Nanobody design against a GIY-YIG nuclease family protein

The target is a GIY-YIG nuclease family protein from Eubacteriales, possibly a single domain of it. The site is an acidic helix with a small hydrophobic patch, together with the loop leading into it.

Target sequence: MADKETKKQLISAYKERARTQAGGVYLIRNKENGRIFLDDAPDISAAENRFCFAQQTGSCVNIRLGKDWARYGGGAFEFEALETIDKNEDQTAAEFRDDLDVLKNMWLEKYDPAVLY

Starting nanobody: QVQLQESGGGLVQPGGSLRLSCAASGRTSGSLSMSWFRQAPGKEREFVATASGSGRVTFYADSVQGRFTVSRDNAKNTVYLQMNSLKPEDTAVYYCAIRVPGDSGTYEYYWGQGTQVTVSS

The two are predicted to dock like this:
């Protein structure tokens, strides 16, 4: 019984990890002023890891956030994956970047340009 | 070099439908996003719809959302625009465009010659 539940949990964690290694569109929100930085990444998990590492070390994750990162600190920011998309086995990296760019533009249309970094 | 040829334009009554096609030929380094733009007389060219290189991601201008559908057939290097519930305001020359990465991380568009769509009673 315990071995079955443990194997189930490991399989579920593997499936969830594989899904989170997909590309997609994410945002970083400044909770103090509501401004957002929106971008795509070929690996959303890697993008989130870079964000978390930047928060832990105090380094700014992206130059566009630099002034507010210095002013409010990295802890004022939060990361949110908006949508993920897997790369097809037959896609080149350039073709996948094109899918991601189109997806990013779709999400950008949902936000007031005045709140974008 | 990439050449784009639009077809399928014409005269249609309000509420009618048309299907535009845009065939790409020439050298490409892979499937790239293809877009539809339109230009009414006396107005600037405006975005209508895009299909990503894989065709899995589509994006529409608000004015056509729900009425137009973009799709593509990568085996034929062709993108389609199914236009339903057409209105007189949709009257324009419709252009197909393919986006190509340019120097310095920018993009360049290659344009077709356009196809006329006229919605009139």
């Amino acid at each position: 019984m315990a071995d079955k539940e443990t194997k189930k949990q490991l399989i579920s964690a593997y499936k969830e990890r594989a899904r989170t290694q997909a590309g997609g569109v994410y945002l970083i929100r400044n909770k103090e002023n509501g401004r957002i930085f929106l971008d795509d990444a070929p690996d959303i998990s890697a993008a989130e890891n870079r964000f978390c590492f930047a928060q832990q070390t105090g380094s700014c994750v992206n130059i566009r956030l630099g002034k507010d990162w210095a002013r409010y600190g990295g802890g004022a920011f939060e990361f949110e994956a908006l949508e993920t998309i897997d790369k097809n086995e037959d896609q080149t990296a350039a073709e996948f970047r094109d899918d991601l760019d189109v997806l990013k533009n779709m999400w950008l249309e949902k936000y007031d340009p005045a709140v974008l970094y | 070099q990439v050449q784009l040829q639009e077809s399928g334009g014409g005269l249609v009554q309000p509420g009618g439908s048309l299907r535009l096609s845009c065939a790409a030929s020439g050298r490409t380094s892979g499937s790239l996003s293809m877009s539809w733009f339109r230009q009414a007389p006396g107005k600037e060219r405006e975005f209508v719809a895009t299909a990503s290189g894989s065709g899995r991601v589509t994006f529409y201008a608000d004015s056509v959302q729900g009425r137009f559908t973009v799709s593509r057939d990568n085996a034929k290097n062709t993108v389609y625009l199914q236009m339903n519930s057409l209105k007189p305001e949709d009257t324009a020359v419709y252009y197909c465009a393919i986006r190509v990465p340019g120097d310095s991380g920018t993009y360049e568009y290659y344009w077709g010659q356009g196809t006329q769509v006229t919605v009139s009673s």

Numbering runs sequentially along each chain, without an antibody scheme. The target's helix presents E95, D98, D99 and D101, followed by the nonpolar V102, L103 and M106. All structures and binding effects here are computed estimates, still unconfirmed by experiment. Each round is compared with the reference, the best design up to that point.

1. Y107S, in CDR3, looks like a wash in the predictions. Neither tyrosine nor serine keeps a steady contact with the target, which probably explains why the ring can go with so little effect. The starting design remains the reference.

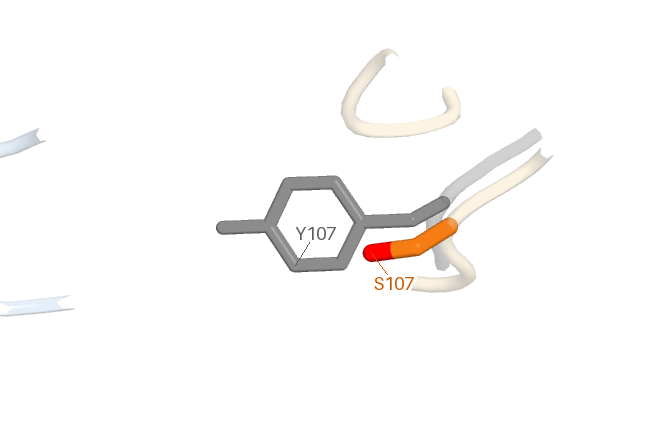
Y107S with the old binder laid onto the new pose and no target residue near enough to draw; close-ups show old side chains in gray, new ones in orange and target residues in blue. Each close-up shows one of several predicted models, with close polar atoms joined by dashes; the discussion ignores those that don't recur across predictions.

2. V57S, in CDR2, has a lower predicted affinity than the reference. The valine rests against the target's V102 and L103, whereas the serine variant cannot be placed with confidence. A small polar group is presumably a poor cover for this hydrophobic patch. Valine stays.

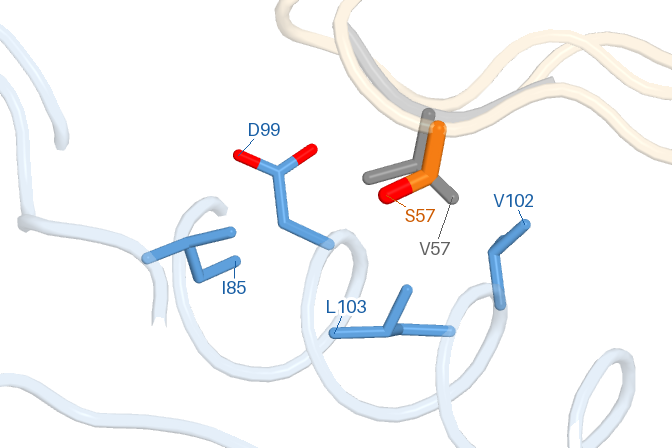
V57S with target residues I85, D99, V102 and L103.

3. P101L, in CDR3, is predicted to enhance binding. The proline has no lasting contact, and the leucine only grazes the target's A94. In CDR1, however, L32 settles against the target's E95 and D98, while S31 gives up its backbone hydrogen bond to E95. The benefit may therefore be indirect, through repositioned loops. P101L enters the reference.

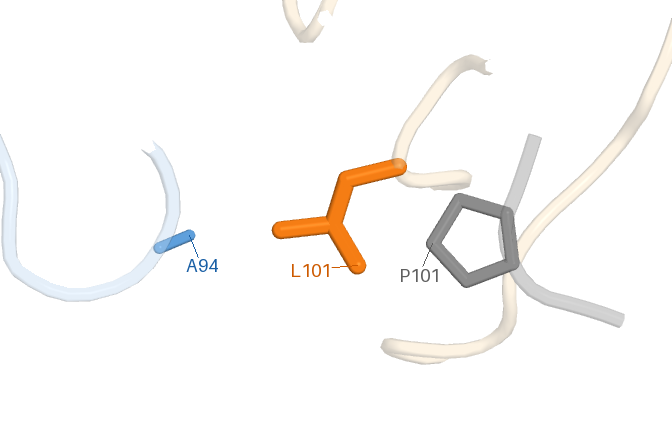
P101L beside target residue A94, with the old binder laid onto the new pose.

4. With S33R in CDR1, the binder is expected to hold the target more tightly. The serine hydrogen-bonds to the target's D98. Arginine keeps the backbone bond to D98, lies against D98 and V102, and forms salt bridges with D98 and D101. Its long stem and charged tip seem well matched to a spot where nonpolar surface borders acids. The binder's R56 also trades packing on the target's I85 for a hydrogen bond to N88. S33R is carried forward.

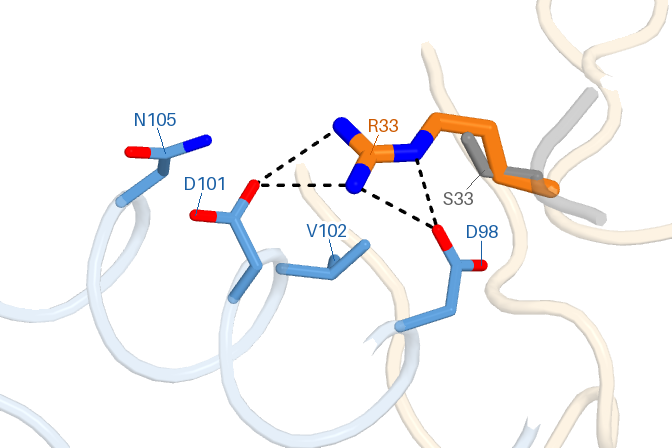
S33R with target residues D98, D101, V102 and N105.

5. G53A, in CDR2, seems to disfavor complex formation in the model. Alanine retains glycine's backbone hydrogen bond to the target's D98 and adds packing on E95 and D98. But the binder's R33 loses its backbone bond to D98, its T50 leaves the target's V102, and its R56 moves from N88 back to I85. The methyl group may cost more nearby than it gains locally. The reference is unchanged.

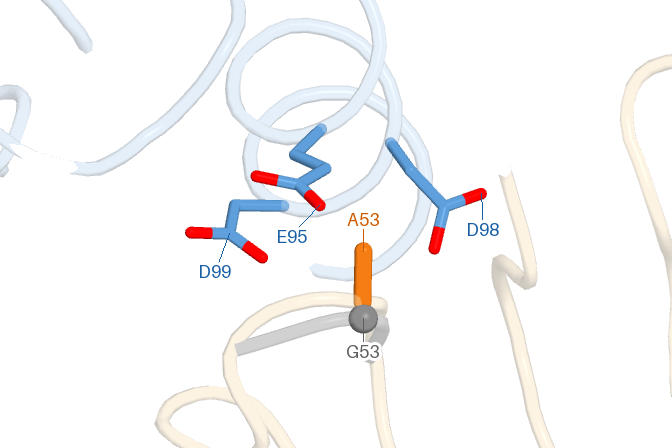
G53A with target residues E95, D98 and D99.

6. R33G in CDR1 with F59S in CDR2 looks like a large step backward for predicted binding. Glycine barely reaches the target's D98, giving up arginine's salt bridges and packing. Serine only brushes the target's M106, where phenylalanine covers N105, M106 and E109. Either loss could matter, and their shares cannot be separated. Neither substitution is kept.

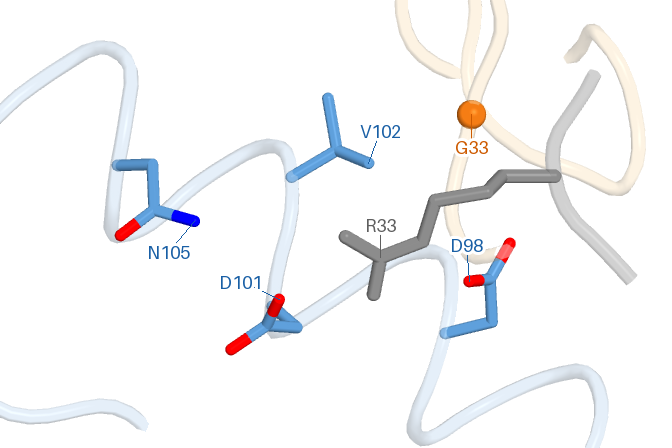
R33G with target residues D98, D101, V102 and N105.

7. G53A in CDR2 with R99K in CDR3 gives a higher computed affinity than the reference. A53 again packs on the target's E95 and D98, and now bonds through its backbone to D99 as well as D98. The binder's K99 hardly meets D98, with which the arginine forms a salt bridge, and its R56 lets go of the target's N88. Since G53A alone fares worse on this same reference, R99K appears to change how the alanine is accommodated, perhaps by easing crowding around D98. R99K is untested alone, and the pair joins the reference.

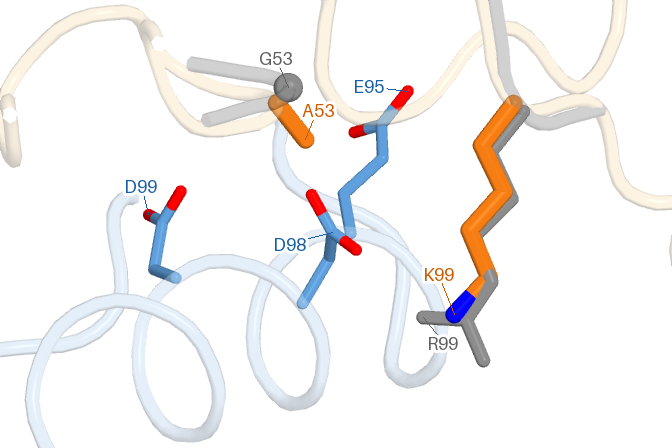
G53A and R99K with target residues E95, D98 and D99.

8. R33K, in CDR1, is predicted to reduce binding. Lysine preserves the backbone bond to the target's D98 and the packing on D98 and V102, but the salt bridges to D98 and D101 disappear. Positive charge alone seems insufficient: arginine's longer reach and broad guanidinium group probably let it span these acids. Arginine stays.

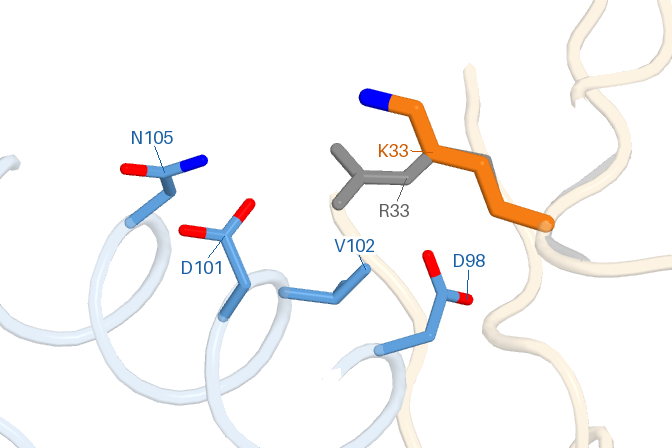
R33K with target residues D98, D101, V102 and N105.

9. With L32N in CDR1, the modelled binder holds the target much more loosely. Leucine lies across the target's A94, E95 and D98, while asparagine finds no stable contact. The binder's S31 picks up A94 and E95, but its R33, A53 and S54 lose backbone bonds to the target's D98 or D99. The leucine's nonpolar bulk likely helps seat both CDR1 and CDR2, and it is retained.

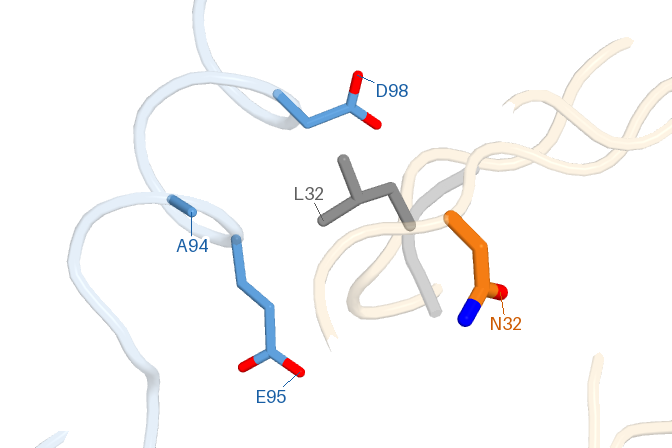
L32N with target residues A94, E95 and D98.

10. S31R in CDR1 with T50W in CDR2 seems to strongly disfavor the modelled complex. The serine just skims the target's E95, and arginine finds no steady partner despite the acidic surface. Tryptophan keeps threonine's packing on the target's V102 and extends to N105. These contacts do not explain so large a drop, and neither substitution can be singled out. Both are dropped.

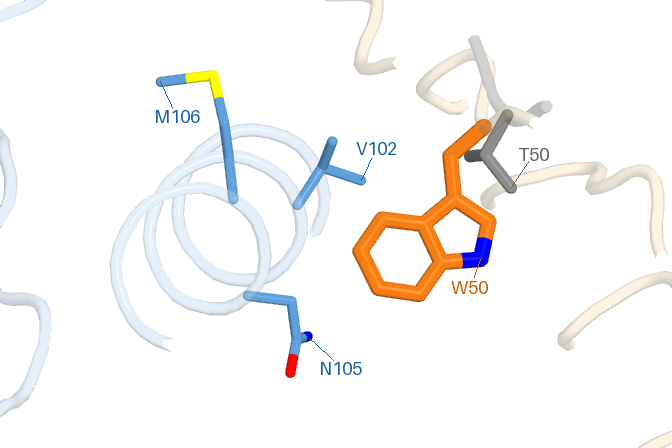
T50W with target residues V102, N105 and M106.

11. S52V, in CDR2, looks like a major setback in the predictions. Valine still packs on the target's D99 and V102 but lacks the hydroxyl that hydrogen-bonds to D99. Next door, the binder's A53 loses its backbone bonds to D98 and D99, and its D62 comes close to the target's like-charged E109. A branched nonpolar group apparently unsettles this close polar fit. Serine stays.

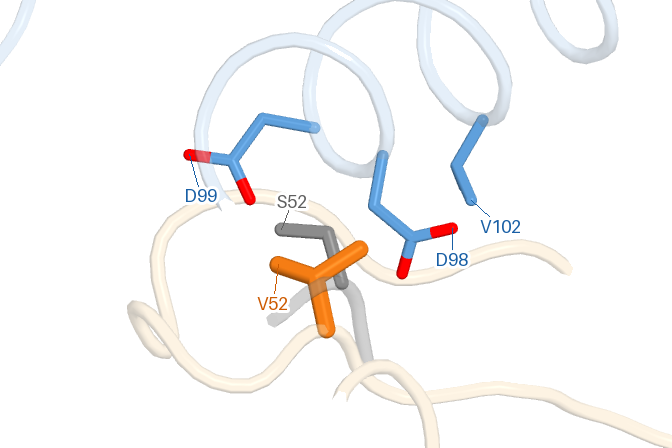
S52V with target residues D98, D99 and V102.

12. R33L, in CDR1, has a far lower predicted affinity than the reference. Like lysine, leucine keeps the backbone bond to the target's D98 and the packing on D98 and V102, without the salt bridges. Its larger penalty suggests that lysine's charge still counts for something beside these acids. The reference keeps R33.

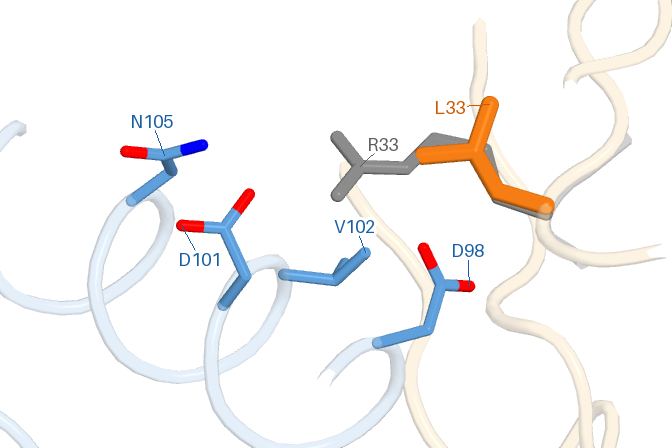
R33L with target residues D98, D101, V102 and N105.

13. R56E, in CDR2, is computed to reduce binding. Arginine links the target's loop and helix, hydrogen-bonding to the D86 backbone and Q91 and forming a salt bridge with D99. Glutamate holds none of these, the pose shifts, and the binder's L32 slips off the target's A94. Repulsion from the acidic surface probably compounds the losses. R56 is retained.

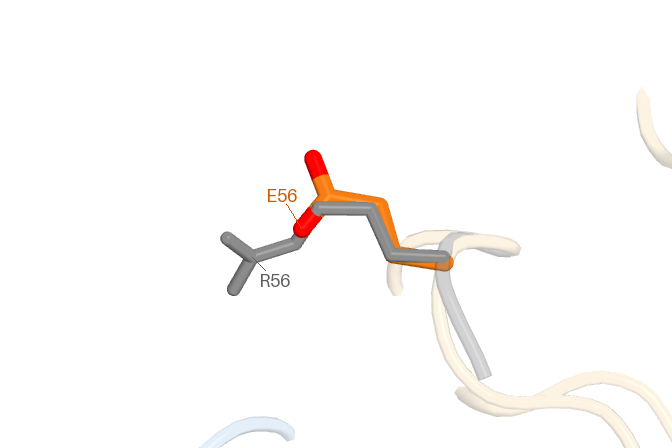
R56E with the old binder laid onto the new pose and no target residue near enough to draw.

14. With S54Y in CDR2 and L101W in CDR3, the binder is expected to bind much more weakly. Tyrosine reaches the target's N88, D90 and Q91 and keeps the backbone bond to D99, but forfeits serine's side-chain bond to D99. Tryptophan loses leucine's light touch on the target's A94. The binder's L32 also leaves E95, and its A53 no longer bonds to D99. New loop contacts do not seem to offset a poorer fit on the helix, though either substitution could be responsible. The reference stands.

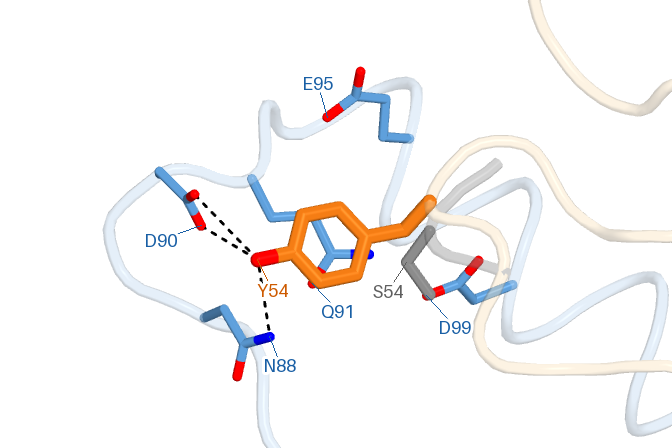
S54Y with target residues N88, D90, Q91, E95 and D99.

15. F59Y in CDR2 with K99I in CDR3 seems to disfavor complex formation in the model. Tyrosine keeps phenylalanine's packing on the target's M106 but not on E109. Isoleucine loses lysine's faint contact with the target's D98 and removes a positive charge near the acidic helix. Either change may contribute, and neither is carried forward.

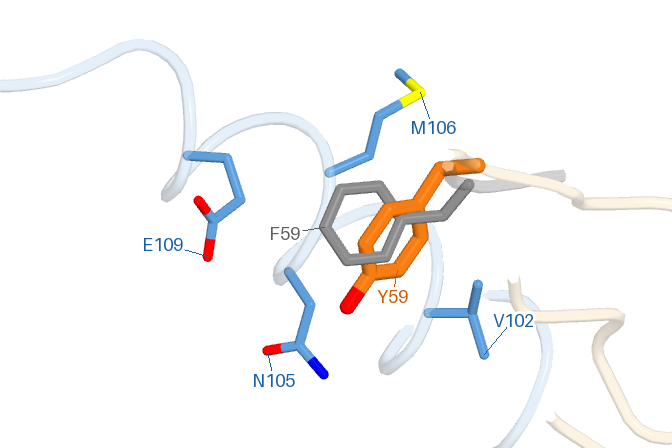
F59Y with target residues V102, N105, M106 and E109.

16. S52H, in CDR2, looks like a large step backward for predicted binding. Serine fits against the target's D99 and V102, while the histidine variant yields no reliable pose. Histidine can hydrogen-bond, so this result and S52V together suggest a need for small size as well as polarity. Serine stays.

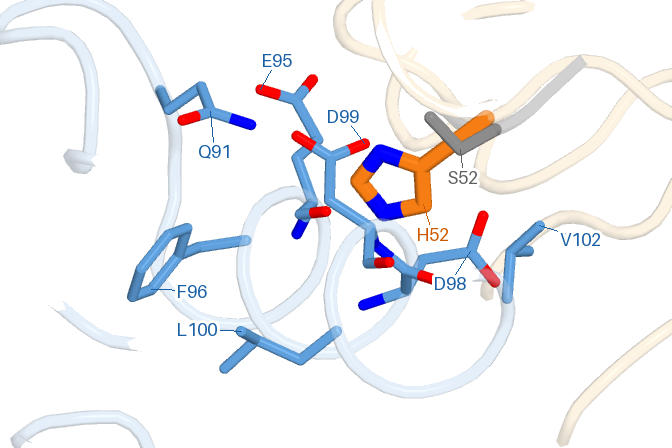
S52H laid onto the earlier design's pose, with target residues Q91, E95, F96, D98, D99, L100 and V102.

The best design is the one from round 7, carrying S33R, G53A, R99K and P101L. It is predicted to bind far better than the starting nanobody, with a confidently modelled interface.

Final sequence: QVQLQESGGGLVQPGGSLRLSCAASGRTSGSLRMSWFRQAPGKEREFVATASASGRVTFYADSVQGRFTVSRDNAKNTVYLQMNSLKPEDTAVYYCAIKVLGDSGTYEYYWGQGTQVTVSS

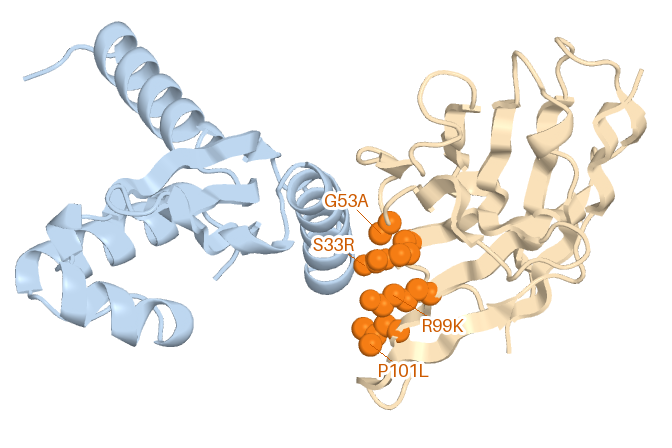
The final complex, with the target in pale blue, the binder in pale orange and side chains that differ from the start as orange spheres.

The predictions favor a binder that grips the acidic helix through CDR1 and CDR2. They prefer arginine at binder position 33, facing the target's D98 and D101, and at binder position 56, between the target's D99 and its loop. Small residues at binder positions 52 to 54 supply hydrogen bonds to D98 and D99, with serine preferred at 52 and alanine at 53 helping only alongside R99K. Nonpolar side chains flank this core: the binder's L32 on the target's A94 to D98 stretch, V57 on V102 and L103, and F59 on M106 and E109. In CDR3, leucine is favored over proline at 101 despite little direct contact.

The predictions argue against small polar replacements for the binder's L32 or V57, lysine or leucine at 33, an acid at 56 and added bulk at 52. Large aromatics at 50 and 54 and replacements for F59 also warrant caution, although they fare poorly only in paired substitutions, with no test of each alone.